# Nanobody edits against a Rhodococcus integron gene cassette protein

The target is an integron gene cassette protein from Rhodococcus.

Target sequence: MSYDFGIWKRAATTKTAMVLDAWHAITQEHGHPAMGDFDAEAVLAEIAALFPGEATDPDNALIASSGRDGETAWIIIHAPHSAVARYTGVLMEVALSHGLMLWDPQRGAVSVARTV

Starting nanobody, numbered sequentially: QVQLVETGGGLVQPGGSLKLSCAASGSTSGINVMGWYRQAPGKQRELVATMSKSGITNSEDSVKGRFTISRDNAKNTVYLQMNSLKPEDTAVYYCNAVDLGKPIKKYWGQGTQVTVSS

Co-folded model of the target and the binder:
Amino acid sequence: MSYDFGIWKRAATTKTAMVLDAWHAITQEHGHPAMGDFDAEAVLAEIAALFPGEATDPDNALIASSGRDGETAWIIIHAPHSAVARYTGVLMEVALSHGLMLWDPQRGAVSVARTV
Amino acid sequence: QVQLVETGGGLVQPGGSLKLSCAASGSTSGINVMGWYRQAPGKQRELVATMSKSGITNSEDSVKGRFTISRDNAKNTVYLQMNSLKPEDTAVYYCNAVDLGKPIKKYWGQGTQVTVSS
């Protein structure tokens, strides 16, 4: 089993209770009103370049996808359990640098940008 | 259309230090992530450290605390400060740069040898 992360732009009206519903929606490849728009392909490409499994070890390749439904977008990352701390740290910095939130459904934890 | 030139490799005793440099030239405006990889004889190339243009880093656990990646974006140059070198750090070190344009392009340097031996 992988350790999963979600990354998306929090809509201005998002309440914490909506985050789990949004997560369930993107696992079914659907958007959710709690999400905004961003260039998910570009952000995922940056993440992939930071975790270069393709170049070094196929067994450590980044397993990730991005999606879009109308004007909502998201990224899903599947990390190996042995690397959770490293993935969490890097993914949090990337998400914050783009004004995005990081969702950890295993812990029920959200990280959000504090600056505008 | 991007060229990467590594410098700074060499022979050093255990416990010593080296600083590698890699300068990118050519059509560099789209370069975002730069980094260092290494390959020992008979082994697969492995990550050492990567850094995004905004300063976000990822590094292999075995080098944390000993190796520091940095970059000068104005010069399109990435550095690797290697301290407390061990014989198991012996490898060819390769510079990598990723242009996050469309399409995404990846560039590799020719590599520089680092040998840690008494």

All structures and binding changes here are computed predictions, not measurements.

## Candidate 1: Gly54 and Arg102

The starting nanobody, the first reference, receives glycine in place of Ser54 (CDR2) and arginine in place of Lys102 (CDR3). The old residues only graze the target's Glu46 and Asp39, respectively.

The pair is expected to reduce affinity and is dropped. No reliable binding pose emerges. Such faint contacts explain little, though glycine may loosen CDR2.

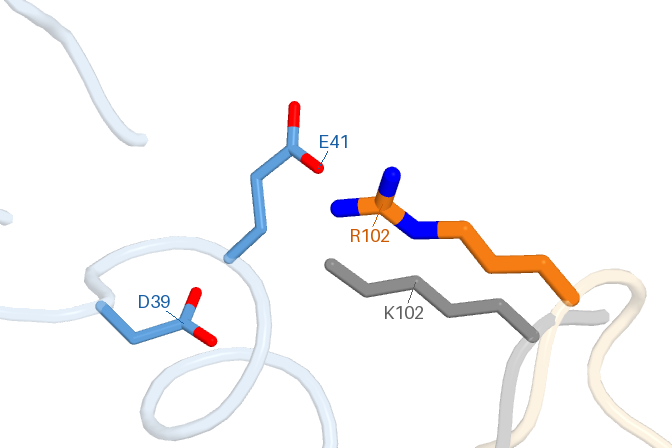
Arginine in place of Lys102, overlaid on the reference pose near target Asp39 and Glu41, with the old side chain gray, the new one orange and target residues blue. In every panel, a dashed line is a polar contact in that particular model; the text goes by what most predictions agree on, which may be fewer bonds.

## Candidate 2: Tyr100 and Arg104

CDR3 takes tyrosine in place of Leu100 and arginine in place of Ile104. Both old side chains rest on the target's Ala45, and Leu100 also meets its Glu46.

A large reduction in affinity is expected, so the reference stands. The model cannot place this binder with confidence. The helix surface around target Ala45 may suit compact aliphatic groups better than a ring or a long, charged chain.

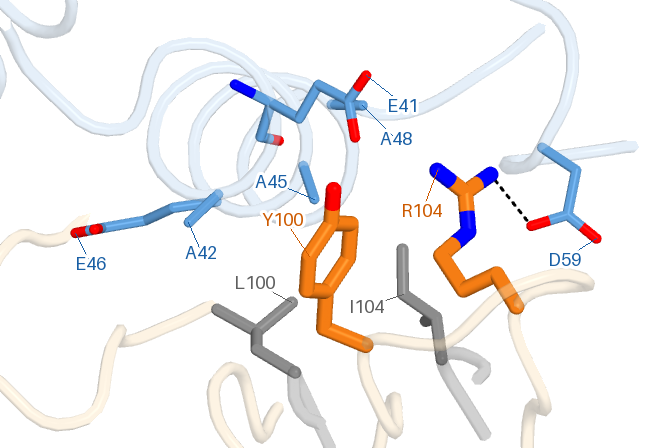
Tyrosine in place of Leu100 and arginine in place of Ile104, near target Ala45, Glu46 and Ala48.

## Candidate 3: Met33 and Leu57

This candidate has methionine in place of Val33 (CDR1) and leucine in place of Thr57 (CDR2). Val33 sits against the target's Ala49 and Leu50, while Thr57 brushes its Val90.

The edits are expected to reduce affinity, and neither is kept. With the pose uncertain, one guess is that methionine is too long for the space valine fills.

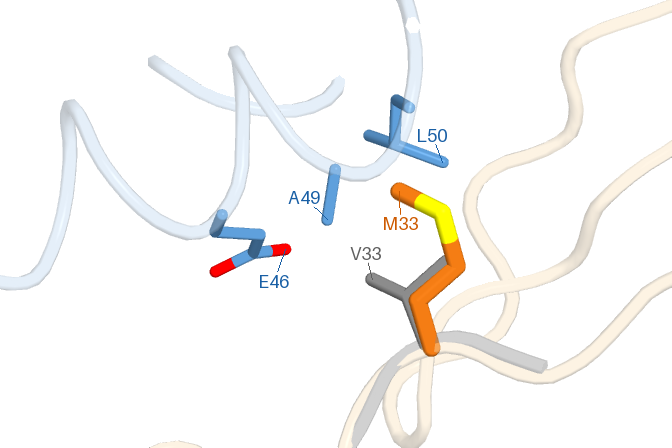
Methionine in place of Val33, overlaid on the reference pose by target Glu46, Ala49 and Leu50.

## Candidate 4: Tyr52 and Lys56

CDR2 receives tyrosine in place of Ser52 and lysine in place of Ile56. Ser52 lightly touches the target's Glu46 and Leu50; Ile56 lies against its Glu93 and Val94.

Affinity is expected to fall sharply, leaving the reference unchanged. No dependable pose results. Lysine might seem a partner for target Glu93, but it probably gives up a nonpolar fit against Val94, and tyrosine may crowd the neighboring helix.

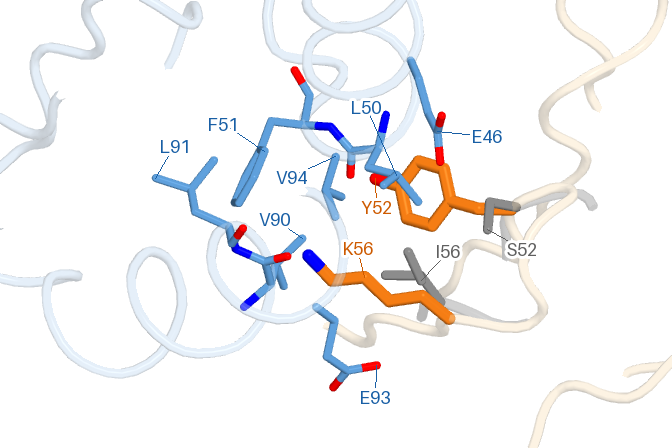
Tyrosine in place of Ser52 and lysine in place of Ile56, overlaid on the reference pose near target Leu50, Glu93 and Val94.

## Candidate 5: Leu32 and Asn56

The edits are leucine in place of Asn32 (CDR1), which skims the target's Glu46, and asparagine in place of Ile56, which contacts its Glu93 and Val94.

Together they are expected to reduce affinity greatly and are discarded. The binder's placement is unresolved. Asparagine is close to isoleucine in size, suggesting that polarity is unwelcome at position 56, although Leu32 could share the blame.

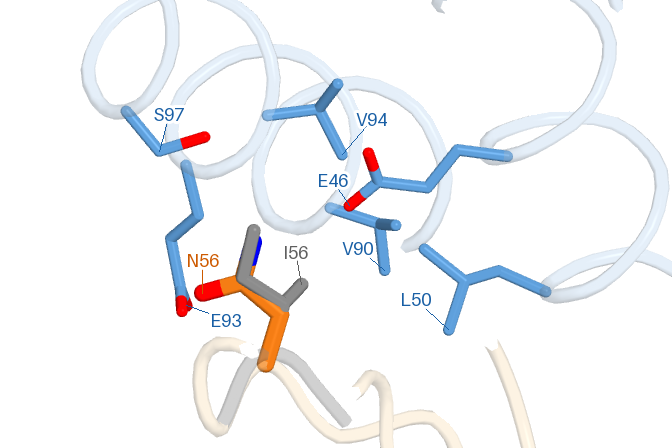
Asparagine in place of Ile56, overlaid on the reference pose by target Val90, Glu93 and Val94.

## Candidate 6: Asn33 and Phe50

Here the binder has asparagine in place of Val33 and phenylalanine in place of Thr50 (CDR2). Both old residues press on the target's Leu50. Val33 also covers target Ala49, and Thr50 hydrogen-bonds to the Leu50 backbone.

Reduced affinity is expected, and the reference stays. No pose is convincing. Asparagine would put an amide on a nonpolar patch, and phenylalanine may be too bulky beside it.

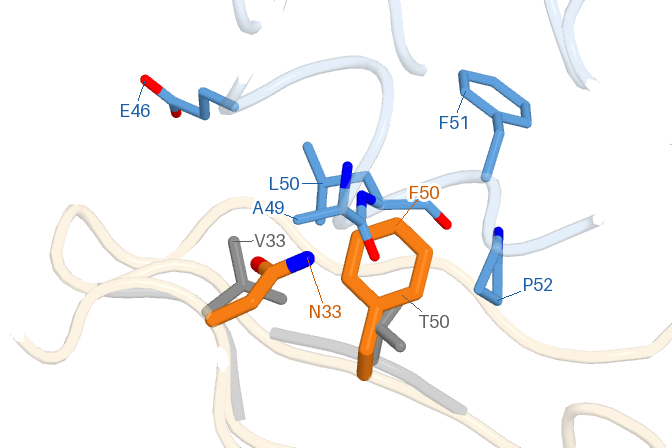
Asparagine in place of Val33 and phenylalanine in place of Thr50, overlaid on the reference pose near target Ala49, Leu50 and Pro52.

## Candidate 7: Leu50 and Glu59

CDR2 takes leucine in place of Thr50 and glutamate in place of Ser59. Thr50 contacts the target's Leu50 and hydrogen-bonds to its backbone; Ser59 just reaches target Arg86.

Affinity is expected to stay about the same, and the edits are not adopted. The new leucine lacks the hydrogen bond but nestles against target Leu50 and Pro52, perhaps an even trade. Glu59 forms no salt bridge with target Arg86, and binder Asn58 loses contact with target Phe51.

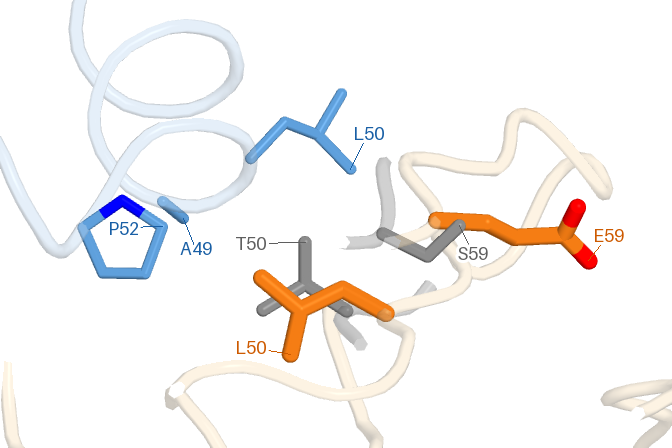
Leucine in place of Thr50 and glutamate in place of Ser59, with target Ala49, Leu50 and Pro52.

## Candidate 8: His58 and Glu106

This candidate carries histidine in place of Asn58 (CDR2) and glutamate in place of Lys106 (CDR3). Asn58 hydrogen-bonds to the target's Arg86 and Leu50 backbone and touches its Phe51 and Val90. Lys106 forms a salt bridge with target Glu54.

The pair is expected to reduce affinity substantially and is set aside. No trustworthy pose is found. Histidine may not reproduce the amide's hydrogen bonds, and the charge reversal could turn attraction into repulsion.

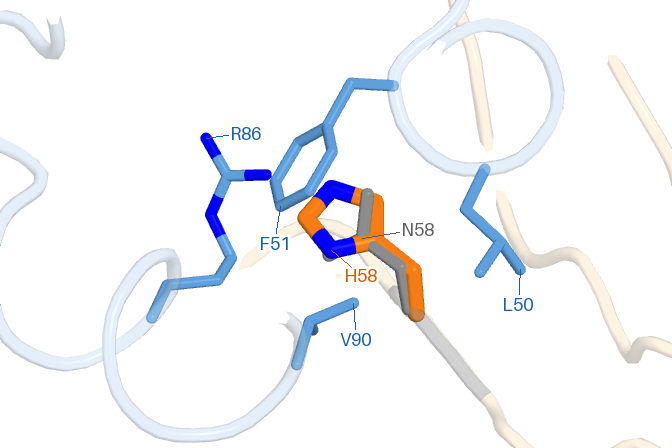
Histidine in place of Asn58, overlaid on the reference pose among target Leu50, Phe51, Arg86 and Val90.

## Candidate 9: Phe98 and Val104

CDR3 receives phenylalanine in place of Val98, which rests on the target's Ala49, and valine in place of Ile104, which rests on its Ala45.

These edits are expected to enhance affinity, and the candidate becomes the reference. Phe98 keeps the contact with target Ala49, Val104 only grazes target Ala45, and binder Lys102 gains a salt bridge to target Asp39. The loop may settle differently, but neither edit can be credited alone.

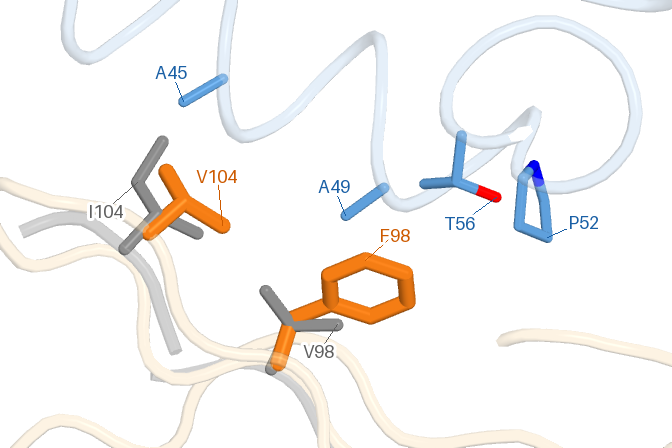
Phenylalanine in place of Val98 and valine in place of Ile104, with target Ala45, Ala49 and Pro52.

## Candidate 10: Tyr52 and Tyr58

CDR2 has tyrosine in place of Ser52 and tyrosine in place of Asn58. Ser52 brushes the target's Glu46 and Leu50. Asn58 hydrogen-bonds to target Arg86 and the Leu50 backbone, and touches Phe51 and Val90.

A steep loss of affinity is expected, so neither edit is retained. The pose is uncertain. Both positions have now fared poorly twice with rings, which suggests limited room.

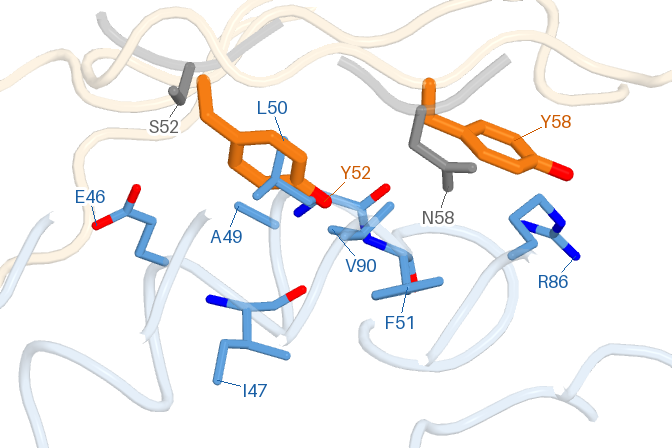
Tyrosine in place of both Ser52 and Asn58, overlaid on the reference pose near target Glu46, Leu50 and Arg86.

## Candidate 11: Ile51 and Val56

The CDR2 edits are isoleucine in place of Met51, which skims the target's Leu50, and valine in place of Ile56, which in this reference contacts target Leu50, Glu93 and Val94.

Little change in affinity is expected, and the reference holds. Ile51 stays marginal, while Val56 keeps target Glu93 and Val94, so a smaller branched hydrophobe appears adequate. Binder Ser52 now leans on target Glu46, and the Lys102 salt bridge disappears.

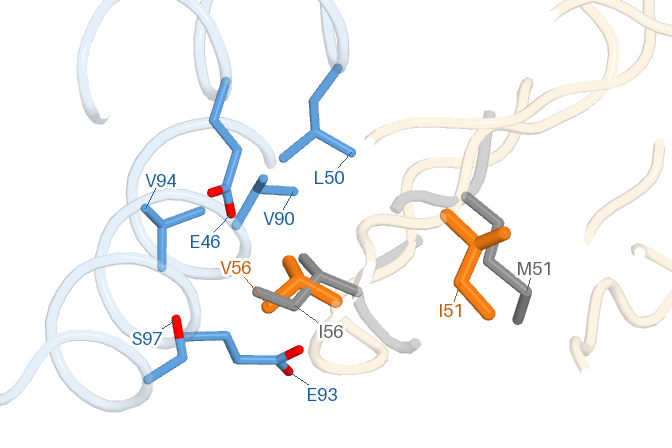
Isoleucine in place of Met51 and valine in place of Ile56, near target Leu50, Glu93 and Val94.

## Candidate 12: Arg30 and Ala98

This candidate has arginine in place of Gly30 (CDR1) and alanine in place of Phe98. Gly30 makes no consistent contact, while Phe98 lies on the target's Ala49.

The pair is expected to enhance affinity greatly and is carried forward as the reference. Arg30 finds no stable partner, and Ala98 scarcely reaches target Ala49. However, framework Tyr37 and Arg45 gain contact with target Thr56, and framework Leu47 with target Phe51. The binder loses contacts from Thr50 to target Pro52 and from Asn58 to target Phe51, along with the Lys102 salt bridge.

Removing the ring may let the framework sit closer to the target's loop. Arginine could also add distant attraction to this acidic target; the two effects are not separated.

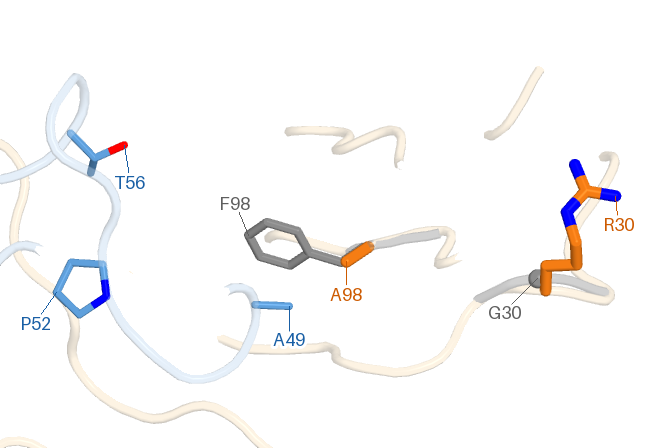
Arginine in place of Gly30 and alanine in place of Phe98, with target Ala49, Pro52 and Thr56.

## Candidate 13: Gly54 and Ile57

CDR2 takes glycine in place of Ser54 and isoleucine in place of Thr57. The old residues lightly touch the target's Glu46 and Val90, respectively.

This is expected to reduce affinity and goes no further. Gly54 has no lasting contact, and Ile57 still only grazes target Val90. Binder Asn58 regains target Phe51, but the three newly gained framework contacts vanish, so an altered CDR2 may shift the whole binder.

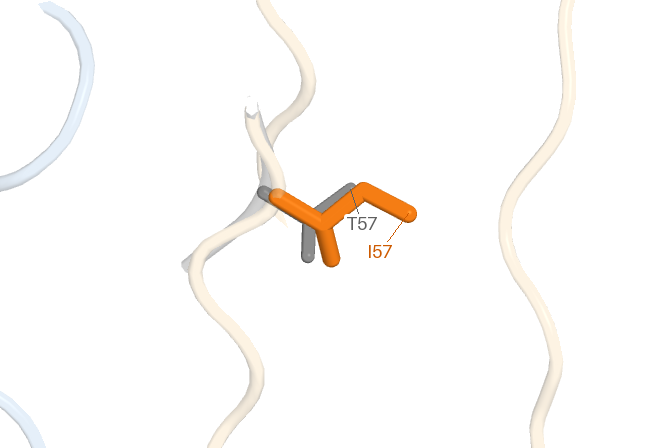
Isoleucine in place of Thr57, with no target residue close enough to draw.

## Candidate 14: Phe51 and His56

The binder receives phenylalanine in place of Met51, which just reaches the target's Leu50, and histidine in place of Ile56, which sits on its Glu93 and Val94.

Much lower affinity is expected, and the reference remains. No credible pose appears. Histidine is the third polar residue to fare badly at position 56, though the added phenylalanine might also distort CDR2.

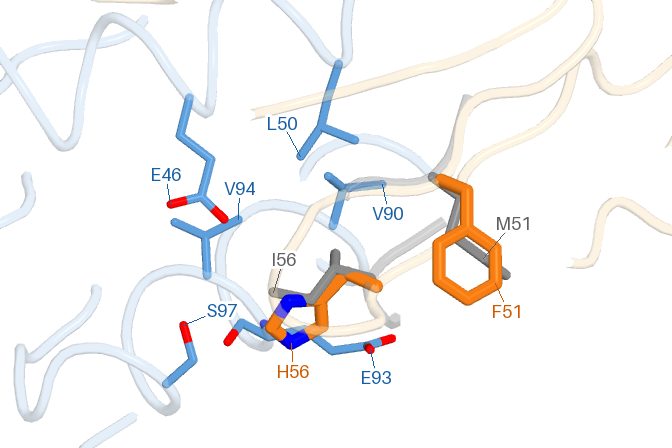
Phenylalanine in place of Met51 and histidine in place of Ile56, overlaid on the reference pose near target Leu50, Glu93 and Val94.

## Candidate 15: Val56 and Arg100

The edits are valine in place of Ile56, which contacts the target's Glu93 and Val94, and arginine in place of Leu100, which covers its Ala45 and Glu46.

They are expected to reduce affinity and are not kept. Val56 holds both contacts and adds target Leu50, but Arg100 makes no steady contact. Binder Asn32, Val33 and Ser52 engage target Glu46, while two framework contacts and the Asn58 hydrogen bond to target Arg86 are lost. Since valine was tolerated earlier, arginine is the likelier cause.

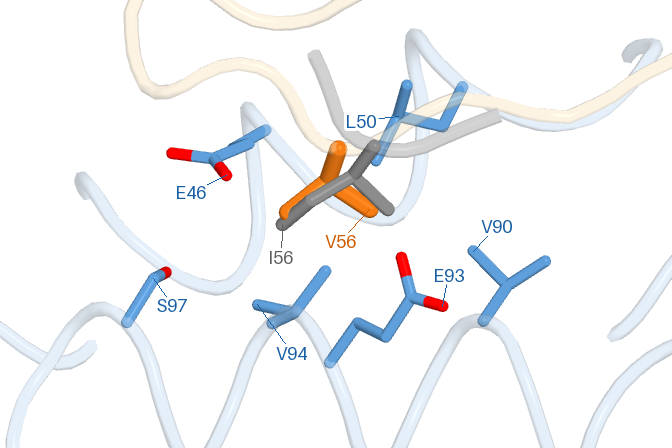
Valine in place of Ile56, with target Leu50, Glu93 and Val94.

## Candidate 16: Leu57 and Tyr100

This candidate has leucine in place of Thr57, which brushes the target's Val90, and tyrosine in place of Leu100, which rests on its Ala45 and Glu46.

The expected result is a severe reduction in affinity, so both are dropped. The pose is unreliable. As in candidate 2, tyrosine may fit the helix poorly, though Leu57 has also appeared in an unfavorable pair.

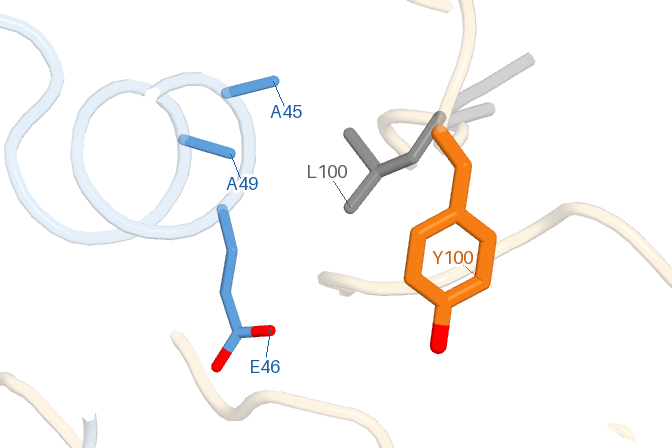
Tyrosine in place of Leu100, with target Ala45, Glu46 and Ala49.

## The resulting design

Candidate 12 is the best overall, differing from the start by Arg30, Ala98 and Val104. Its interface is confidently modelled, and its predicted affinity is far higher.

Final sequence: QVQLVETGGGLVQPGGSLKLSCAASGSTSRINVMGWYRQAPGKQRELVATMSKSGITNSEDSVKGRFTISRDNAKNTVYLQMNSLKPEDTAVYYCNAADLGKPVKKYWGQGTQVTVSS

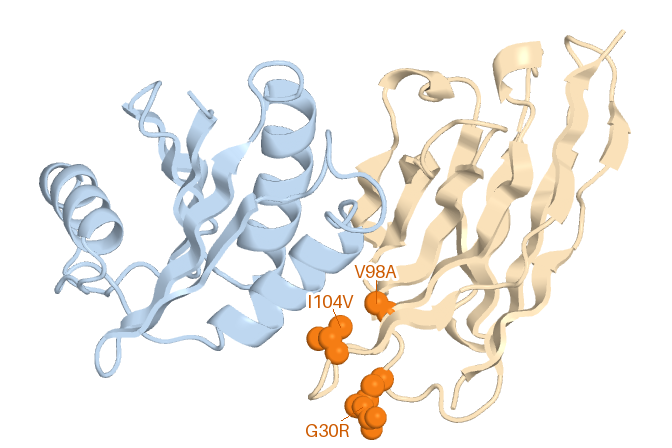
The final complex, with the target pale blue, the binder pale orange and side chains that differ from the start as orange spheres.

## What the predictions favor

The predictions favor compact nonpolar side chains on the target's helices: binder Val33 on Ala49 and Leu50, Leu100 on Ala45 and Glu46, and isoleucine or valine at position 56 on Glu93 and Val94. Binder Thr50 and Asn58 hydrogen-bond to the target's Leu50 backbone, and Asn58 also to its Arg86. Leucine appears tolerable at binder position 50.

The framework matters too, with Tyr37, Gln44, Arg45, Leu47 and Trp108 covering the target's loop at Phe51, Pro52, Thr56 and Pro58. The best fit comes with alanine at binder position 98, alongside Arg30 and Val104, although phenylalanine there also accompanies a gain.

Because edits come in pairs, the warnings are inferences. The predictions disfavor polar residues at binder position 56, rings at 50, 52, 58 and 100, glycine at 54, larger hydrophobes at 57, and methionine or asparagine at 33. Swapping a well-seated hydrophobe for a positive charge also looks unfavorable, even beside a target glutamate.